Mutating a minibinder against adenine phosphoribosyltransferase

Target, adenine phosphoribosyltransferase from Alphaproteobacteria: MKEYETLDSLKNLVRAIPDYPKSGIMFRDITTLLSNPEGFKATVSGLCKPYKIGSIDTVVAIEARGFILGGAMADRLACGFVPLRKKGKLPYNTITQEYTLEYGTDAIEIHADAIDTNARVVIVDDLIATGGTAEASVKLIKQFSENIVGASFVIDISMLGGRQKLEKMGYNCNVLIEY

Starting binder, 75 residues: QSPEEENREIAERLVEALEAGDYDEAQKLAAEFLERGPENAVKVIKNYSKDDYTALQLYQIFRSEGGKAFREALQ

Modelled complex:
Amino acid sequence: MKEYETLDSLKNLVRAIPDYPKSGIMFRDITTLLSNPEGFKATVSGLCKPYKIGSIDTVVAIEARGFILGGAMADRLACGFVPLRKKGKLPYNTITQEYTLEYGTDAIEIHADAIDTNARVVIVDDLIATGGTAEASVKLIKQFSENIVGASFVIDISMLGGRQKLEKMGYNCNVLIEY
Amino acid sequence: QSPEEENREIAERLVEALEAGDYDEAQKLAAEFLERGPENAVKVIKNYSKDDYTALQLYQIFRSEGGKAFREALQ
Repeated sequence: MKEYETLDSLKNLVRAIPDYPKSGIMFRDITTLLSNPEGFKATVSGLCKPYKIGSIDTVVAIEARGFILGGAMADRLACGFVPLRKKGKLPYNTITQEYTLEYGTDAIEIHADAIDTNARVVIVDDLIATGGTAEASVKLIKQFSENIVGASFVIDISMLGGRQKLEKMGYNCNVLIEY
Repeated sequence: QSPEEENREIAERLVEALEAGDYDEAQKLAAEFLERGPENAVKVIKNYSKDDYTALQLYQIFRSEGGKAFREALQ
């Protein structure tokens, strides 16, 4: 576990598949990071690092790989876990946040009773790129609580600006691996 | 049909091809789109991606097809 304490050591666990799915593309596969027991423990520890046990009420995770990380984080931080899903995936009463694309819309949902007023919330996903889904997640959570403590991501595609978008909105972003 | 409408149609087809796993079509459309200008490819990633995985796929294919010119447009 201590061998993977740096961003570079975690990055070495991410499988690089050249020419997948097509020639000239380097696919970054985090399954090798997740399946490695020391890598997974270090990943969850890194995602939790900015947050003190007892300081967070809820980890909100974005489907689907965010659930894996968010469940582990919530256990580590001794708090609750709340999933965000694409519209239509959650049963029971939901609140929906739409976000507009140039040629359409998409939406995410949360249970209407998911988050207590003023809950101290952390957002988690495995990847941030343009940050559109993370921004929509912030809007959903703010219908319950203004107290978004931060957001954690395993991978940041830094040139696509998603981290910067959240930081301009006033939220601290914790990222483990930058590409 | 205006150049902006043509760009939108190609961008929609490109995203649809990627989502369907039609990477041969996606590669062809990405190359065609880059001939119109690498700055347009950056706009496609930012404005047409329904989620960050779609954004990543577009980024990777445009990076592959556009090389140095695309990377410079991102900066």

All structures and outcomes here were computed, and none was confirmed by experiment.

The binder's fourth helix lay across the site, meeting the target's D126–G131 loop, R65, the hydrophobic I157 and L160, and the P21–I25 loop. Its second helix also reached that last loop, while its first and third helices approached target E102 and Y103. Each mutant was made from, and compared with, the best design so far, called the reference.

1. The predicted consequence of N47L was weakened binding. In helix 3, binder N47 had rested against target E102, and their backbones had shared a hydrogen bond. The mutant could not be placed reliably on the target, so the cause was unclear. Leucine could in principle make the same bond, but may have favored a different backbone shape.

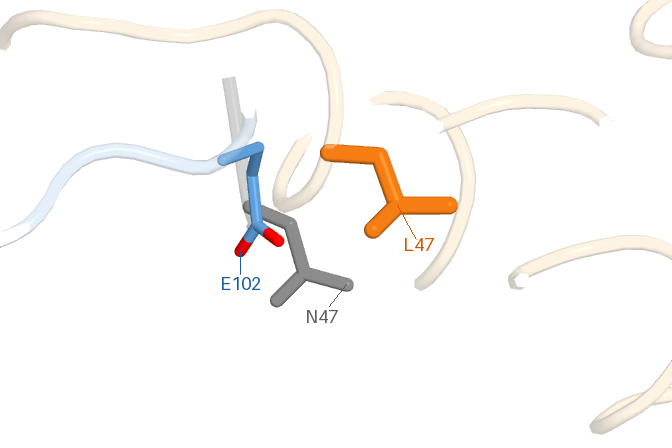
N47L beside target E102, with the old side chain in gray, the new one in orange and the target in blue. These views use one predicted model apiece and draw its polar contacts as dashes; the text counts only contacts that most of the models share.

2. Our model estimated that Y59E diminished binding. Binder Y59, in helix 4, had covered target I157 and L160. No dependable complex emerged for the mutant, but a charged carboxylate was probably a poor substitute for an aromatic ring against these hydrocarbon side chains.

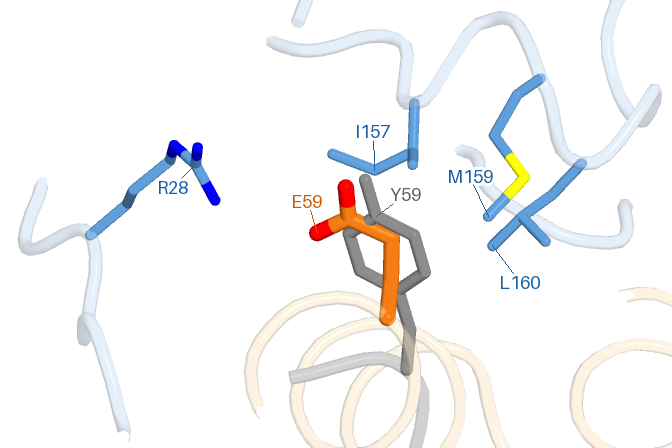
Y59E with target R28, I157, M159 and L160.

3. The binder received E12K, and the computed outcome was essentially no change in binding. In helix 1, binder E12 had leaned on target Y103, which lysine only grazed. Tolerance of the reversed charge suggested that glutamate contributed little there. The starting design remained the reference.

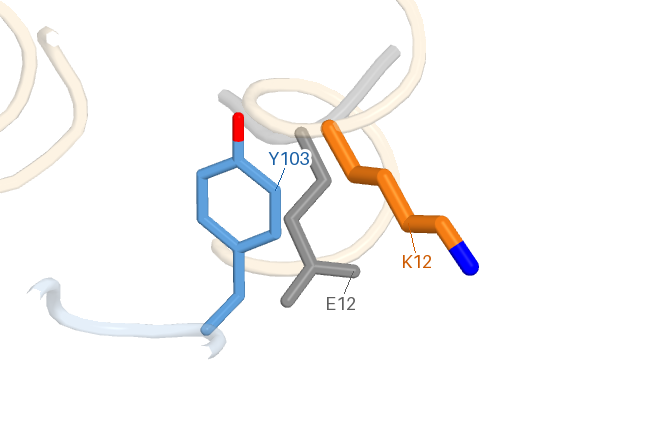
E12K beside target Y103.

4. Against the target, the mutant combining E12L, E16K and Y53H was predicted to perform far better than the reference. Binder L12 kept the contact with target Y103, now through a nonpolar side chain, while position 16 in the same helix had no lasting target contact before or after. In helix 4, the smaller H53 retained tyrosine's hydrogen bonds to target R65 and D126 and its packing against R65 and L127, though not against D126. Elsewhere, binder D52 gained packing against target T130, while binder N47 and I61 lost theirs against E102 and I25, respectively. No single mutation could be credited, and all three were carried forward.

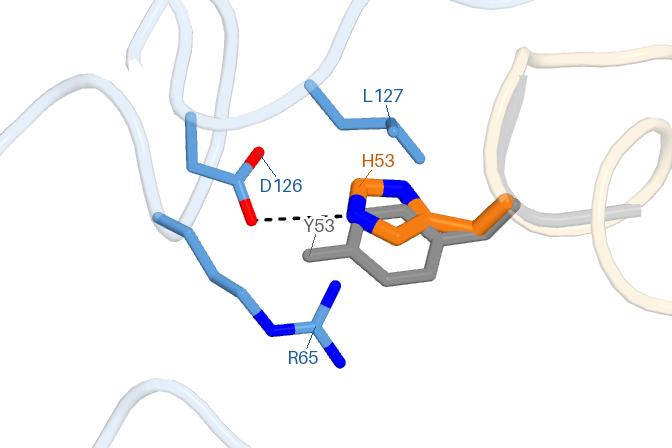
Y53H with target R65, D126 and L127.

5. The modelled consequence of Y23T, K46T and Q60K together was greatly weakened binding. Binder Y23, in helix 2, had lain against target P21 and K22, and K46, in helix 3, had brushed target T130 and L160. Binder Q60, in helix 4, had touched target I25 and hydrogen-bonded to the M26 backbone. Losing the ring or the amide could have mattered, but the mutant had no trustworthy placement and the effects could not be separated.

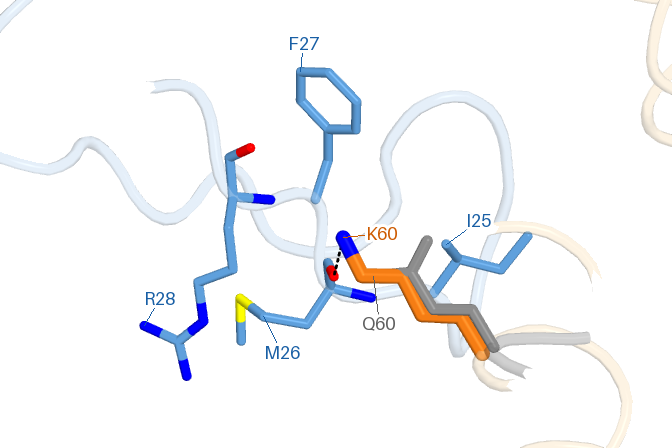
Q60K with target I25, M26, F27 and R28.

6. Our model estimated that L12R reduced binding. Arginine still lay against target Y103, and binder I61 regained target I25, but packing was lost between binder D52 and target T130 and between binder H53 and target R65. Together with the similar results for glutamate and lysine, this suggested that a nonpolar residue suited the Y103 ring better than a charged one.

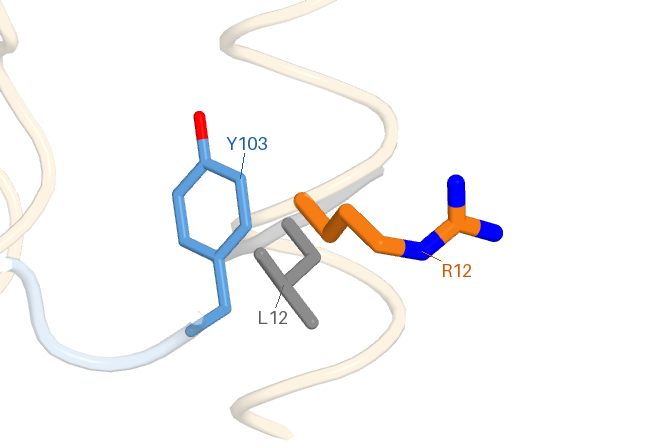
L12R beside target Y103.

7. The mutation D52F was made, and the predicted outcome was a steep decline in binding. In helix 4, binder D52 had nestled against target L127 through T130, hydrogen-bonding to the backbone of A129, T130 and G131 and to the T130 side chain. Backbone NH groups in such a loop can cradle a carboxylate. The mutant's position was uncertain, but phenylalanine could not accept those bonds and was probably too bulky.

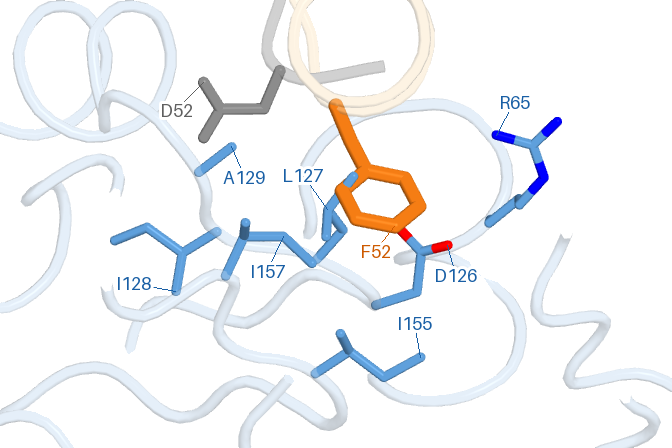
D52F laid onto the earlier design's pose, with target R65, D126, L127, I128, A129, I155 and I157.

8. The L74F mutant performed worse than the reference in the prediction. In helix 5, binder L74 had touched target M159, whereas phenylalanine met L160 instead. Binder I61 regained target I25, but binder Y59 lost target I157. The larger ring may have disturbed neighboring packing despite being hydrophobic.

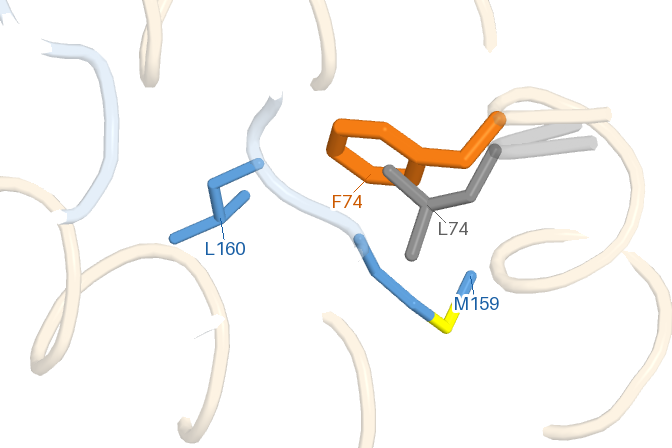
L74F with target M159 and L160.

9. The computed consequence of D24E was weaker binding. In helix 2, glutamate preserved aspartate's salt bridge to target K22 and also packed against it. Binder Q27 and S64 gained hydrogen bonds to the target backbone at S23 and G24, while binder D52 and Q60 lost packing against target T130 and I25. These mixed changes did not clearly explain the result, though the longer side chain may have shifted the binder.

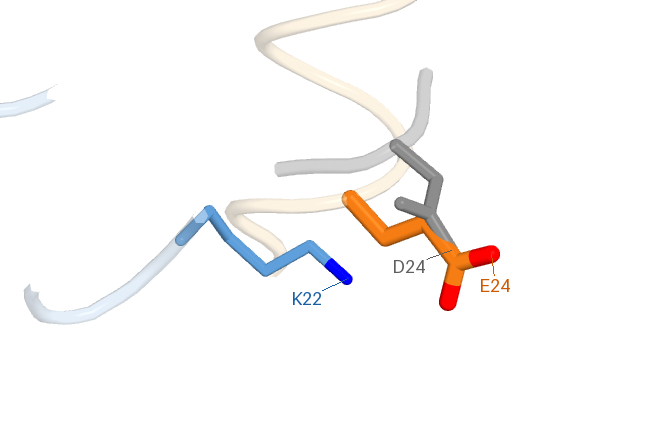
D24E beside target K22.

10. Our model estimated that Y48F left binding about the same. In the loop after binder helix 3, either ring lay against target E102 and Y103, and F48 added a backbone hydrogen bond to Y103. The hydroxyl appeared dispensable, but the reference kept Y48.

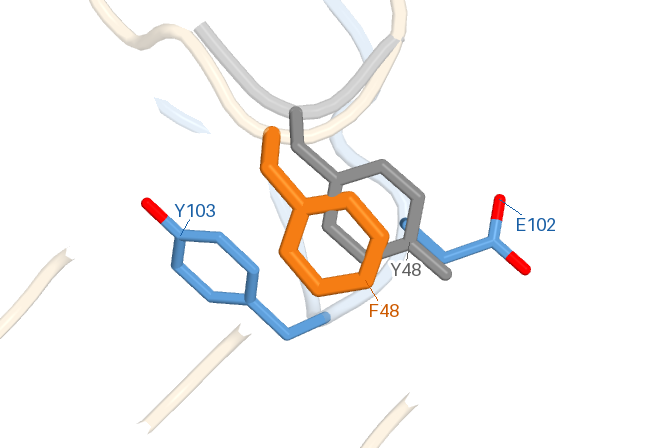
Y48F with target E102 and Y103.

11. The binder received Y23W, D24W and Q60M, and the expected outcome was a large decline in binding. These mutations replaced the ring lying on target P21 and K22, removed the charge paired with K22, and took away the amide near the target's M26 backbone. Lost polar bonds and added bulk were both plausible causes, but no reliable complex was available to distinguish them.

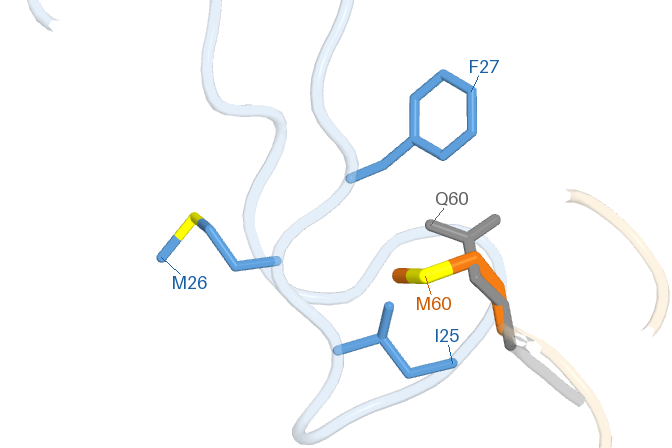
Q60M with target I25, M26 and F27.

12. Against the target, the S64A mutant was predicted to perform better than the reference. In helix 4, binder S64 had hydrogen-bonded to the backbone of target S23, whereas alanine sat against G24. An exposed hydrogen bond competes with water, so a snug methyl group that also favors a helix may have been worth more. S64A was carried forward.

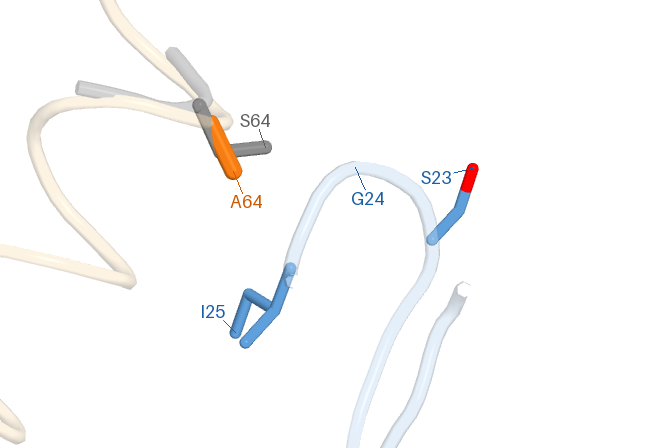
S64A with target S23, G24 and I25.

13. The predicted consequence of K46F was strengthened binding. Binder K46 had only skimmed target T130, but phenylalanine settled against both T130 and L160. Binder R8 also gained a hydrogen bond to the backbone of target E102. The ring probably covered nonpolar surface that lysine had left exposed, and K46F joined the reference.

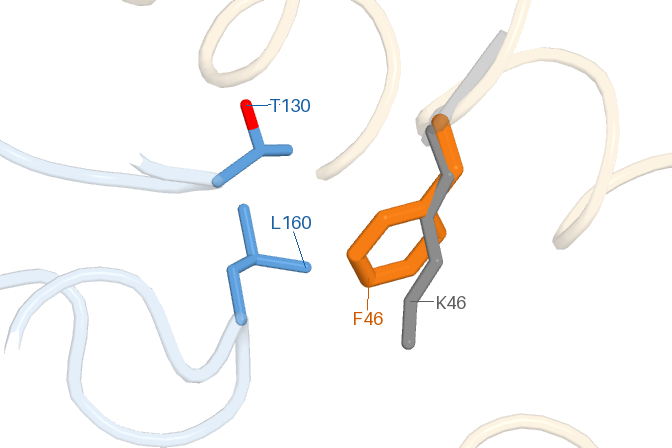
K46F with target T130 and L160.

14. Our model estimated that Q27E, F46I and A55M together sharply diminished binding. Binder Q27, in helix 2, had contacted target K22, and binder F46 had covered target T130 and L160. Binder A55, in helix 4, had lightly touched target A129, T130 and L160. Methionine may have crowded that space, or isoleucine may have fallen short of the ring's reach, but the mutant's placement was too uncertain to assign a cause.

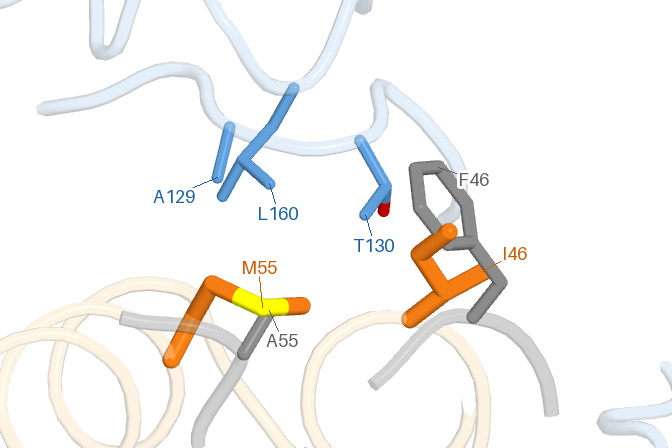
A55M and F46I with target A129, T130 and L160.

15. The mutation A55N was made, and the modelled outcome was a decline in binding. Where alanine had made only glancing contact, asparagine pressed against target T130 and hydrogen-bonded to it. Binder K50 traded its backbone hydrogen bond to target Y99 for packing against Y99 and G132 and a backbone bond with T133. Meanwhile, binder I45 lost target L160 and binder D52 lost target L127. A larger residue at position 55 seemed to displace its neighbors, a reading also compatible with the mutant containing A55M.

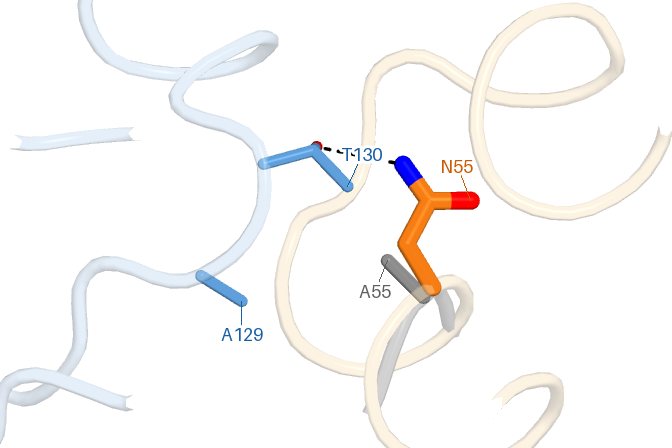
A55N with target A129 and T130.

The best design was the mutant from step 13, which carried E12L, E16K, K46F, Y53H and S64A. It was predicted to bind far better than the start, with a confidently modelled interface.

Final sequence: QSPEEENREIALRLVKALEAGDYDEAQKLAAEFLERGPENAVKVIFNYSKDDHTALQLYQIFRAEGGKAFREALQ

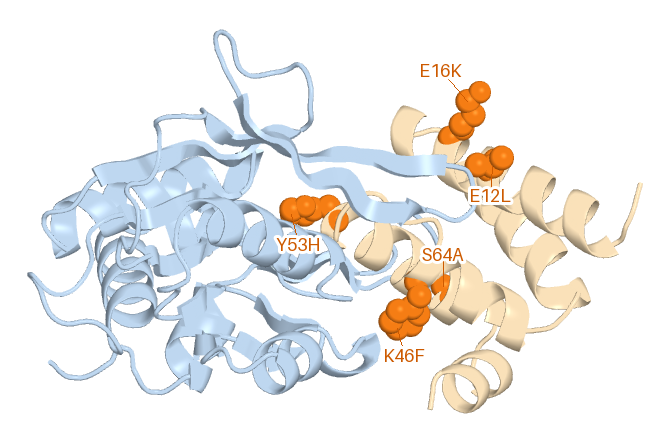
The whole final complex, with the target in pale blue, the binder in pale orange and side chains that differ from the start as orange spheres.

For this target, the predictions favored a polar center on the binder: aspartate at 52 for the target's A129–G131 backbone, and a hydrogen-bonding ring at 53 for target R65 and D126, although histidine was never tested alone. Around that center they favored nonpolar surfaces, with binder L12 and an aromatic residue at 48 against target Y103, and binder F46, Y59 and L74 over the target's I157, M159 and L160 patch. Along the target's P21–M26 stretch they preferred aspartate at binder position 24 and alanine at 64, while support for keeping Y23 and Q60 came only from combined mutations.

The predictions argued against arginine at binder position 12, glutamate at 59, leucine at 47, and larger side chains at 24, 52, 55 and 74, even when the extra reach brought new contacts.